# Side-chain swaps in a minibinder against an Alphaproteobacteria toxin

The target, a toxin from Alphaproteobacteria: MPEGKLERYRLTLAAQADLAAIWIYTAETWSAAQAEAYVGGIRRTLDLLLAHPLMARERTEIDPPVRIHRHRAHLIVYRVEAPYLVVIRIRHGHEDWLEDPYGGAGES

The starting minibinder: SESLAKLAYFVRAYIESHSPRLARRILSKSIEEIVSLVQSMFRSVWGDDVDDEDAEEFARIVKEEARRKLRR

Structure prediction before any mutation:
């Protein structure tokens, strides 16, 4: 099985929007340079997940099931759909995803 | 264009998921400030340049959506 043989990661439109929101929040709170650094860190974590896609367990309490990996203050919610690692969402705070799996409709 | 489609999706998801406070912050910015932010964000997130015309159109759409949200 090609569990460690994925070709690349792909972000859904929702995940791309999440990443853009993270960038804007970080840039407004601290700086554009810090936003670039944080988003770059998320990308490096996606490369790690691409190399080891099954390191996080599948969460069957969510339908369809997802895998979740923490990067600092955010949770990367993904599925393995060979040959891609598909990033579904990038949510703030690992505790909030269970209570609000349908979005981060909080205050900014 | 493809850039505008990505930005429009971001506007819909981002503004609809946040409070009127976000709308007020958007309205406090000039078109030029929003364009600058969008260009920097687009390159950082998608790795591509945003056409200046698309970024300006996006900024106008975002401010109008923010006004609409505050009128509710």
């Amino acid at each position: 099985m090609p569990e460690g043989k994925l070709e690349r990661y792909r972000l859904t439109l929702a995940a791309q929007a999440d990443l853009a929101a993270i960038w804007i929040y970080t840039a407004e709170t601290w700086s554009a340079a810090q936003a670039e650094a944080y988003v770059g860190g998320i990308r490096r974590t996606l490369d790690l997940l691409l190399a080891h896609p099954l390191m996080a367990r599948e969460r069957t309490e969510i339908d369809p099931p997802v895998r979740i990996h923490r990067h600092r203050a955010h949770l990367i919610v993904y599925r393995v759909e060979a040959p891609y690692l598909v990033v579904i969402r990038i949510r703030h705070g690992h505790e909030d995803w269970l209570e609000d799996p349908y979005g981060g409709a909080g205050e900014s | 264009s493809e850039s505008l489609a990505k930005l429009a999706y971001f506007v819909r998801a981002y503004i609809e998921s946040h409070s009127p406070r976000l709308a007020r912050r958007i309205l406090s910015k000039s078109i030029e400030e929003i364009v600058s932010l969008v260009q920097s964000m687009f390159r950082s997130v998608w790795g591509d340049d945003v056409d200046d015309e698309d970024a300006e159109e996006f900024a106008r759409i975002v401010k109008e959506e923010a006004r609409r949200k505050l009128r509710r």

Every structure and binding outcome here is a computed prediction, not a measurement.

1. With K6R and S40A, the binder was predicted to hold the target about as tightly as before. Binder Lys6 had made no lasting contact, and Arg6 only grazed target Gln16. Binder Ala40 rested against target Trp23 as serine had, so the interface changed little. The starting design remained the reference, the best design so far and the basis for the next candidate.

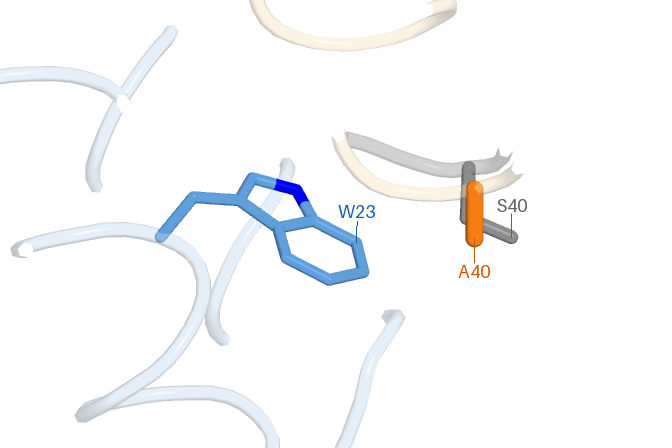
S40A beside target Trp23, with the old side chain in gray, the new one in orange and the target in blue. Dashes in these pictures mark polar contacts in a single prediction; the text goes by what most predictions agree on, which may be fewer bonds.

2. The prediction for S44V and V45Y was a setback. Binder Ser44 had hydrogen-bonded to target Trp23, while binder Val45 lay against target Leu19, Ala20 and Trp23. The candidate could not be placed reliably and was dropped. Losing the hydroxyl, crowding the site with a large ring, or both may have been responsible.

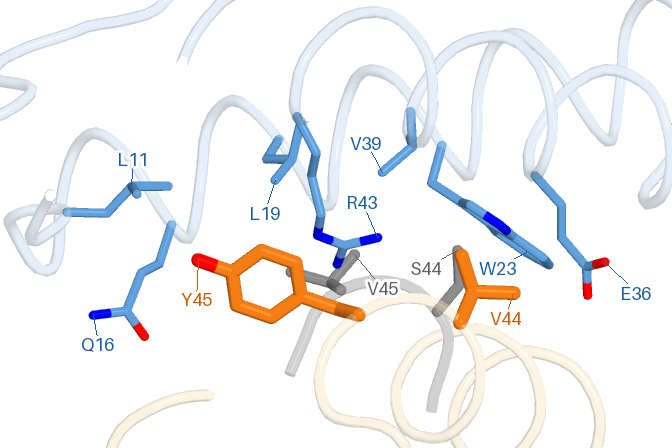
S44V and V45Y overlaid on the reference pose, with target residues including Leu19, Trp23 and Arg43.

3. With L22F and M41L installed, the candidate was modelled as a superior binder and became the reference. Binder Phe22 reached target Ile24 and Glu28, where leucine had made no steady contact. Binder Leu41 kept methionine's contacts with target Ala20, Trp23 and Ile24. The pose shifted, and binder Tyr14 also met Ile24. Better burial of that hydrophobic side chain may have helped, though neither swap was tested alone here.

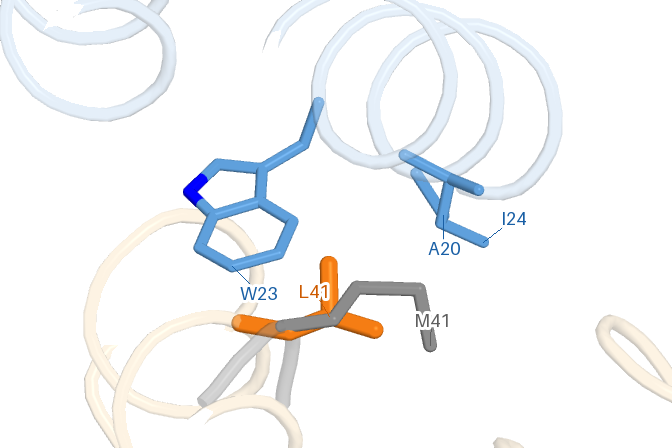
M41L with target Ala20, Trp23 and Ile24.

4. With Y14A and S44P, the binder was predicted to bind far less tightly, and the reference stood. Alanine removed the ring that had covered target Ala21 and Ile24. Proline removed the hydroxyl that had bonded to target Trp23 and Glu36, and may also have distorted the binder's third helix. No dependable pose emerged to distinguish these effects.

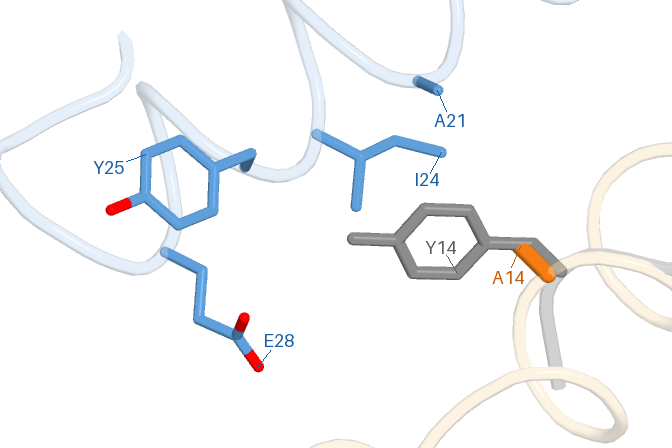
Y14A overlaid on the reference pose, near target Ala21, Ile24, Tyr25 and Glu28.

5. The computed verdict on K6N and G47L was an improvement, and both were kept. In a binder loop, Leu47 lay against target Arg43, whose long aliphatic stem can suit a nonpolar partner; glycine had offered no stable contact. Binder Ser44 also gained contact with target Val39. Binder position 6 merely traded a light touch on target Gln16 for one on Leu13, so the leucine seemed the likelier contributor.

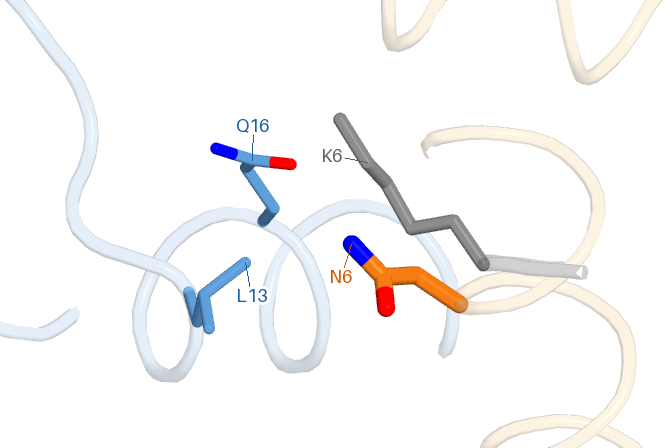
K6N with target Leu13 and Gln16.

6. With Y14H installed, the candidate was expected to be an inferior binder and was set aside. Binder Tyr14 had pressed against target Ala21 and Ile24, whereas histidine only brushed Ile24 and Glu28. This lone swap suggested that a smaller, more polar ring covered the nonpolar patch less well.

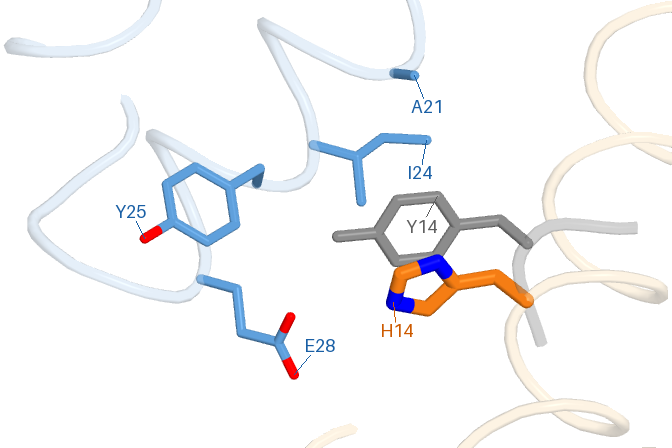
Y14H with target Ala21, Ile24, Tyr25 and Glu28.

7. With F22L and L47G, the binder appeared to bind less tightly in the model. Both swaps restored starting residues. Binder Leu22 kept target Glu28 but lost Ile24, and binder Gly47 scarcely reached target Arg43. The lost packing plausibly explained the decline, though each swap's share was unknown. The reference kept Phe22 and Leu47.

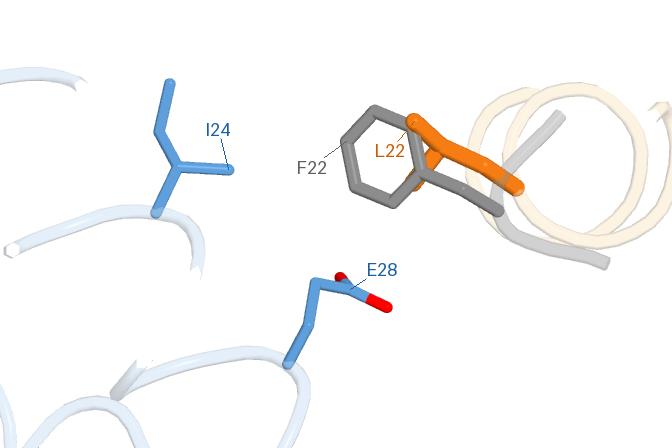
F22L with target Ile24 and Glu28.

8. For N6Y and L41E, the prediction was a large setback, and neither was kept. Binder Asn6 had only skimmed target Leu13, but binder Leu41 had sat against target Trp23 and Ile24. Burying a charged glutamate there would probably be costly. The candidate's placement was too uncertain to confirm this, and the tyrosine may also have contributed.

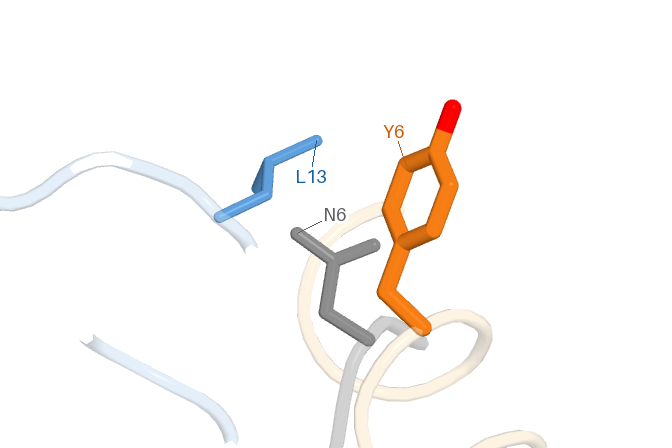
N6Y overlaid on the reference pose, beside target Leu13.

9. Carrying I61A, the candidate was predicted to be a superior binder and became the reference. Neither side chain at this position in the binder's fourth helix made steady contact with the target. Elsewhere, binder Asn6 and Phe10 settled against target Leu13. The smaller residue may have let the helices adjust, so any benefit was presumably indirect.

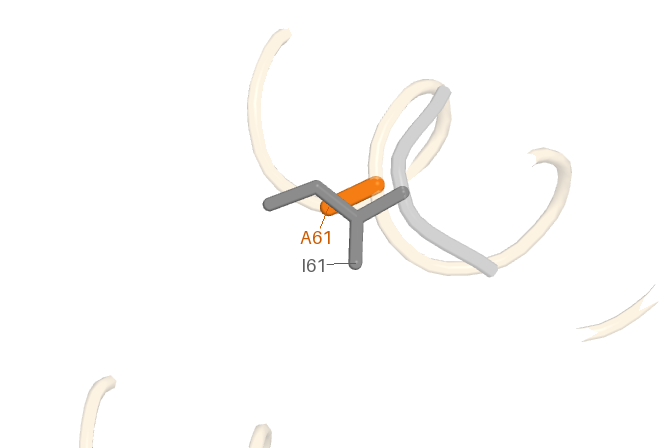
I61A, with no target residue near enough to be drawn.

10. With S19P and W46Y, the binder was computed to bind more tightly, and both swaps were carried forward. Binder Tyr46 leaned on target Gln16 and hydrogen-bonded to it, as tryptophan had. Binder position 19 had no lasting contact before or after, and binder Asn6 lost its packing against target Leu13. The contacts did not explain the gain, though proline may have stiffened its loop.

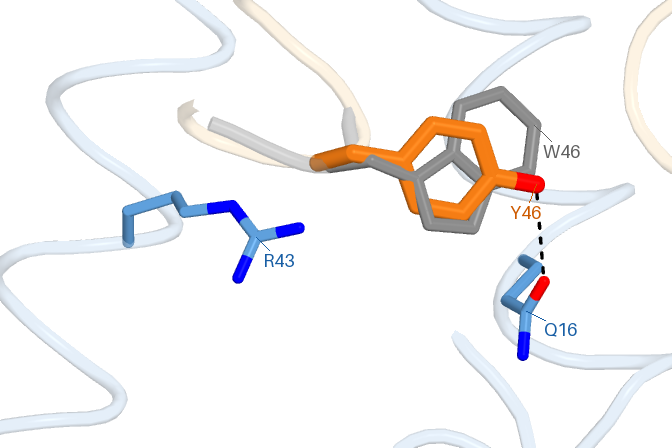
W46Y with target Gln16 and Arg43.

11. The modelled result of L37Y and Y46R was a severe setback, leaving the reference unchanged. Binder Leu37 had rested on target Trp23, and binder Tyr46 had engaged target Gln16. The candidate had no trustworthy pose. A bulkier ring at position 37 might have crowded Trp23, while flexible, charged arginine might have replaced the ring at 46 poorly.

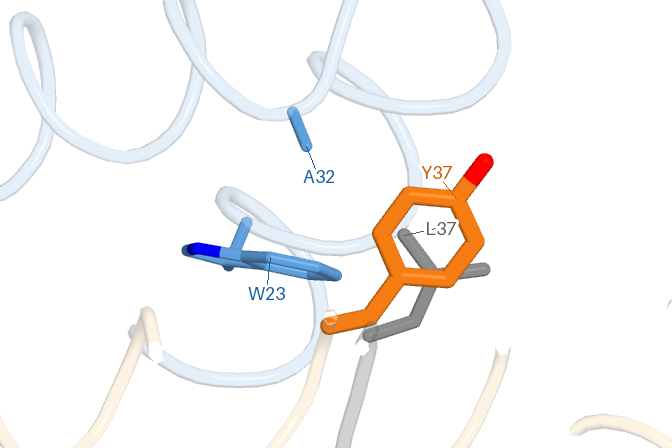
L37Y overlaid on the reference pose, near target Trp23 and Ala32.

12. With D51S and D52P in place, the candidate was predicted to be an inferior binder and was discarded. Neither position engaged the target steadily, before or after. However, binder Phe10 slid from target Leu13 and Gln16 toward Ala21 and Ile24, binder Leu41 lost target Ala20, and binder Val45 gained target Leu19. Altering the entry to the binder's fourth helix may have disturbed the interface indirectly.

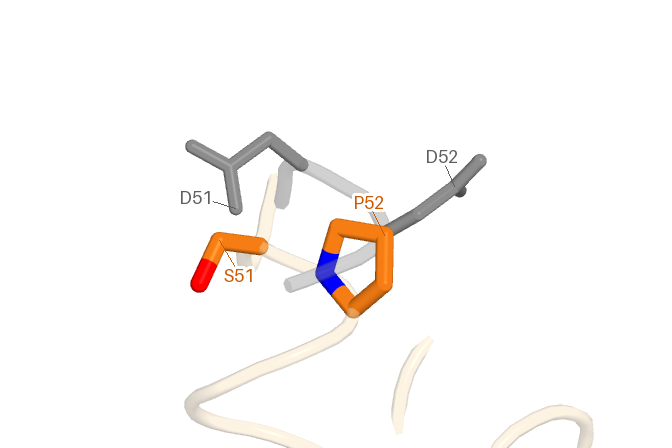
D51S and D52P, with no target residue near enough to be drawn.

13. With R25D and Y46L, the binder was expected to bind much less tightly, and both were rejected. Binder Arg25 had formed a salt bridge with target Glu28; aspartate, sharing glutamate's charge, lost the contact. Binder Leu46 still touched target Gln16 but lacked tyrosine's hydrogen bond, and binder Phe10 again left target Leu13 and Gln16. Either missing polar interaction could have mattered.

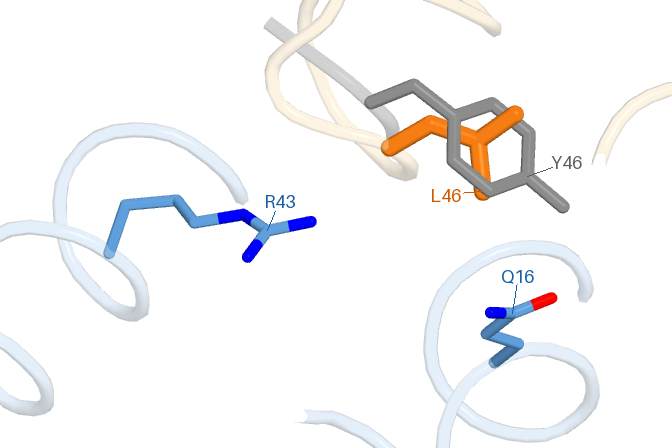
Y46L with target Gln16 and Arg43.

14. The forecast for K29R and Y46N was a major setback, so the reference held. Binder Lys29 had only grazed target Glu28, whereas binder Tyr46 had both packed against and bonded to target Gln16. Asparagine can form hydrogen bonds but may have lacked the reach and surface of a ring. Without a reliable pose, the arginine could not be cleared either.

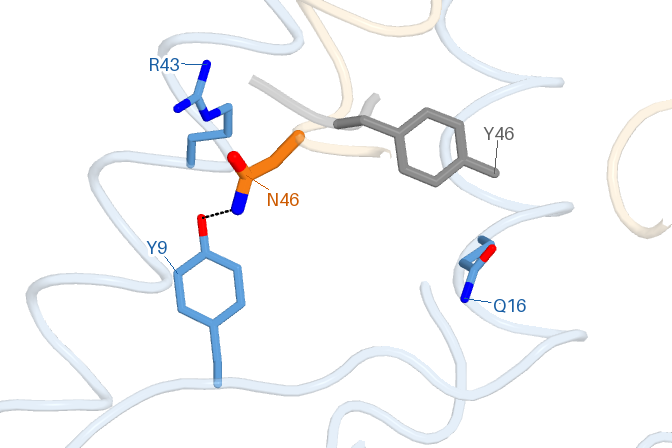
Y46N overlaid on the reference pose, near target Tyr9, Gln16 and Arg43.

15. With R25K installed, the candidate was modelled as a roughly equivalent binder, and the reference kept arginine. Binder Lys25 preserved the salt bridge to target Glu28 without arginine's additional packing. This suggested that positive charge mattered more here than exact shape.

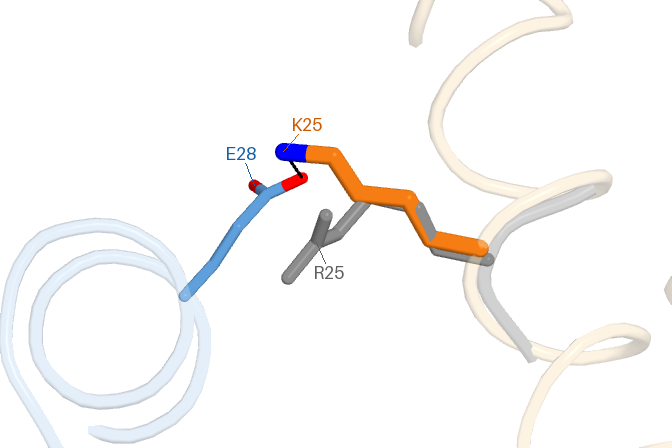
R25K with target Glu28.

16. With K29R and S40L, predicted binding was far weaker, and neither swap was adopted. Binder Arg29 hydrogen-bonded to the backbone of target Ala27 and Trp30. Binder Leu40 met target Ala35, Glu36 and Val39 but gave up serine's contact with Trp23 and hydrogen bond to Glu36. The pose shifted, adding contacts from the binder's first helix while binder Phe10 and Leu41 lost target Ala20 and binder Ser44 lost its bond to target Trp23. The new contacts apparently did not repay those displaced.

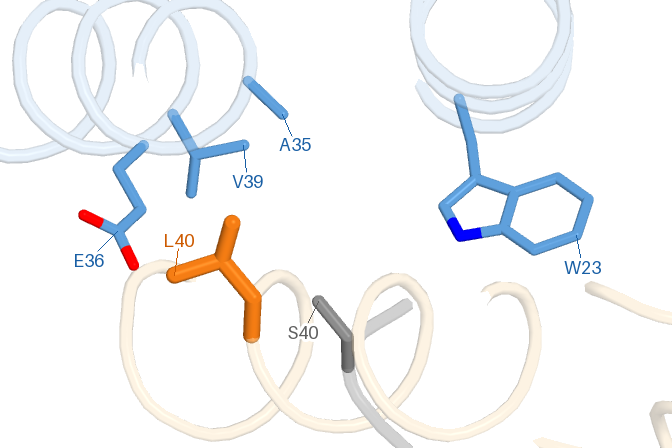
S40L with target Trp23, Ala35, Glu36 and Val39.

17. The computed outcome for F22W was a large setback, and phenylalanine stayed. Binder Trp22 touched the same target residues, Ile24 and Glu28. Yet binder Phe10 moved from target Leu13, Gln16 and Ala17 to Ala21 and Ile24, and binder Val45 picked up target Leu19. The larger ring may have fitted only by unsettling other parts of the interface.

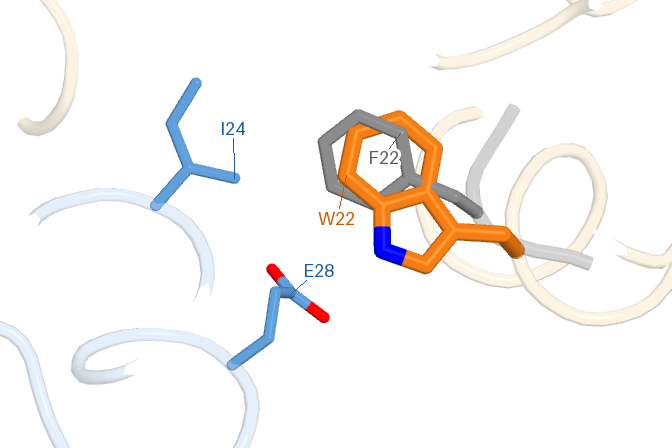
F22W with target Ile24 and Glu28.

The best design overall was candidate 10, which carried K6N, S19P, L22F, M41L, W46Y, G47L and I61A. It was predicted to bind far better than the starting design, and its interface was modelled with confidence.

Its sequence: SESLANLAYFVRAYIESHPPRFARRILSKSIEEIVSLVQSLFRSVYLDDVDDEDAEEFARAVKEEARRKLRR

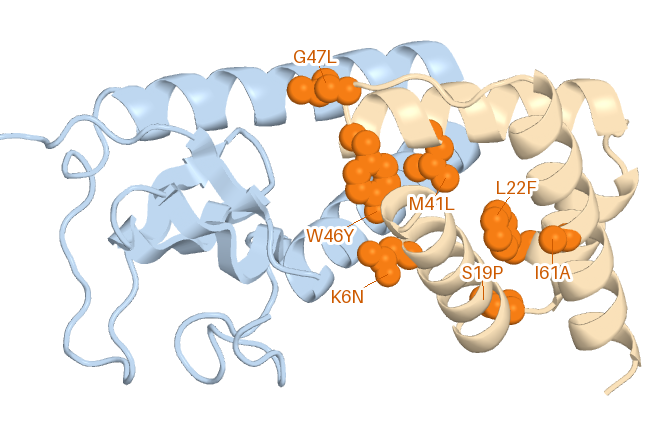
The final complex, with the target in pale blue, the binder in pale orange and side chains that differ from the start as orange spheres.

The predictions favored a binder that covered the target's helical, largely nonpolar surface with hydrophobic side chains of fitting size. Binder Phe10 lay across target Leu13, Gln16, Ala17 and Ala20, while binder Leu37, Leu41 and Val45 together covered target Ala20 and Trp23. Around target Ile24, single swaps favored tyrosine over histidine at binder position 14 and phenylalanine over tryptophan at 22. Binder Leu47 added packing against target Arg43.

Among polar contacts, the predictions favored arginine or lysine at binder position 25, opposite target Glu28, and a hydrogen-bonding aromatic residue at 46, opposite target Gln16. They also favored a small residue at binder position 40 and serine at 44, which bonded to target Trp23. Most of these preferences came from paired swaps and were therefore less certain.

The changes to avoid, by the same predictions, included negative charge at binder positions 25 or 41, proline at 44, and added bulk at 22 or possibly 37, 40 and 45. Positions outside the interface mattered too: alanine at 61 was favored, whereas serine and proline together at 51 and 52 were not.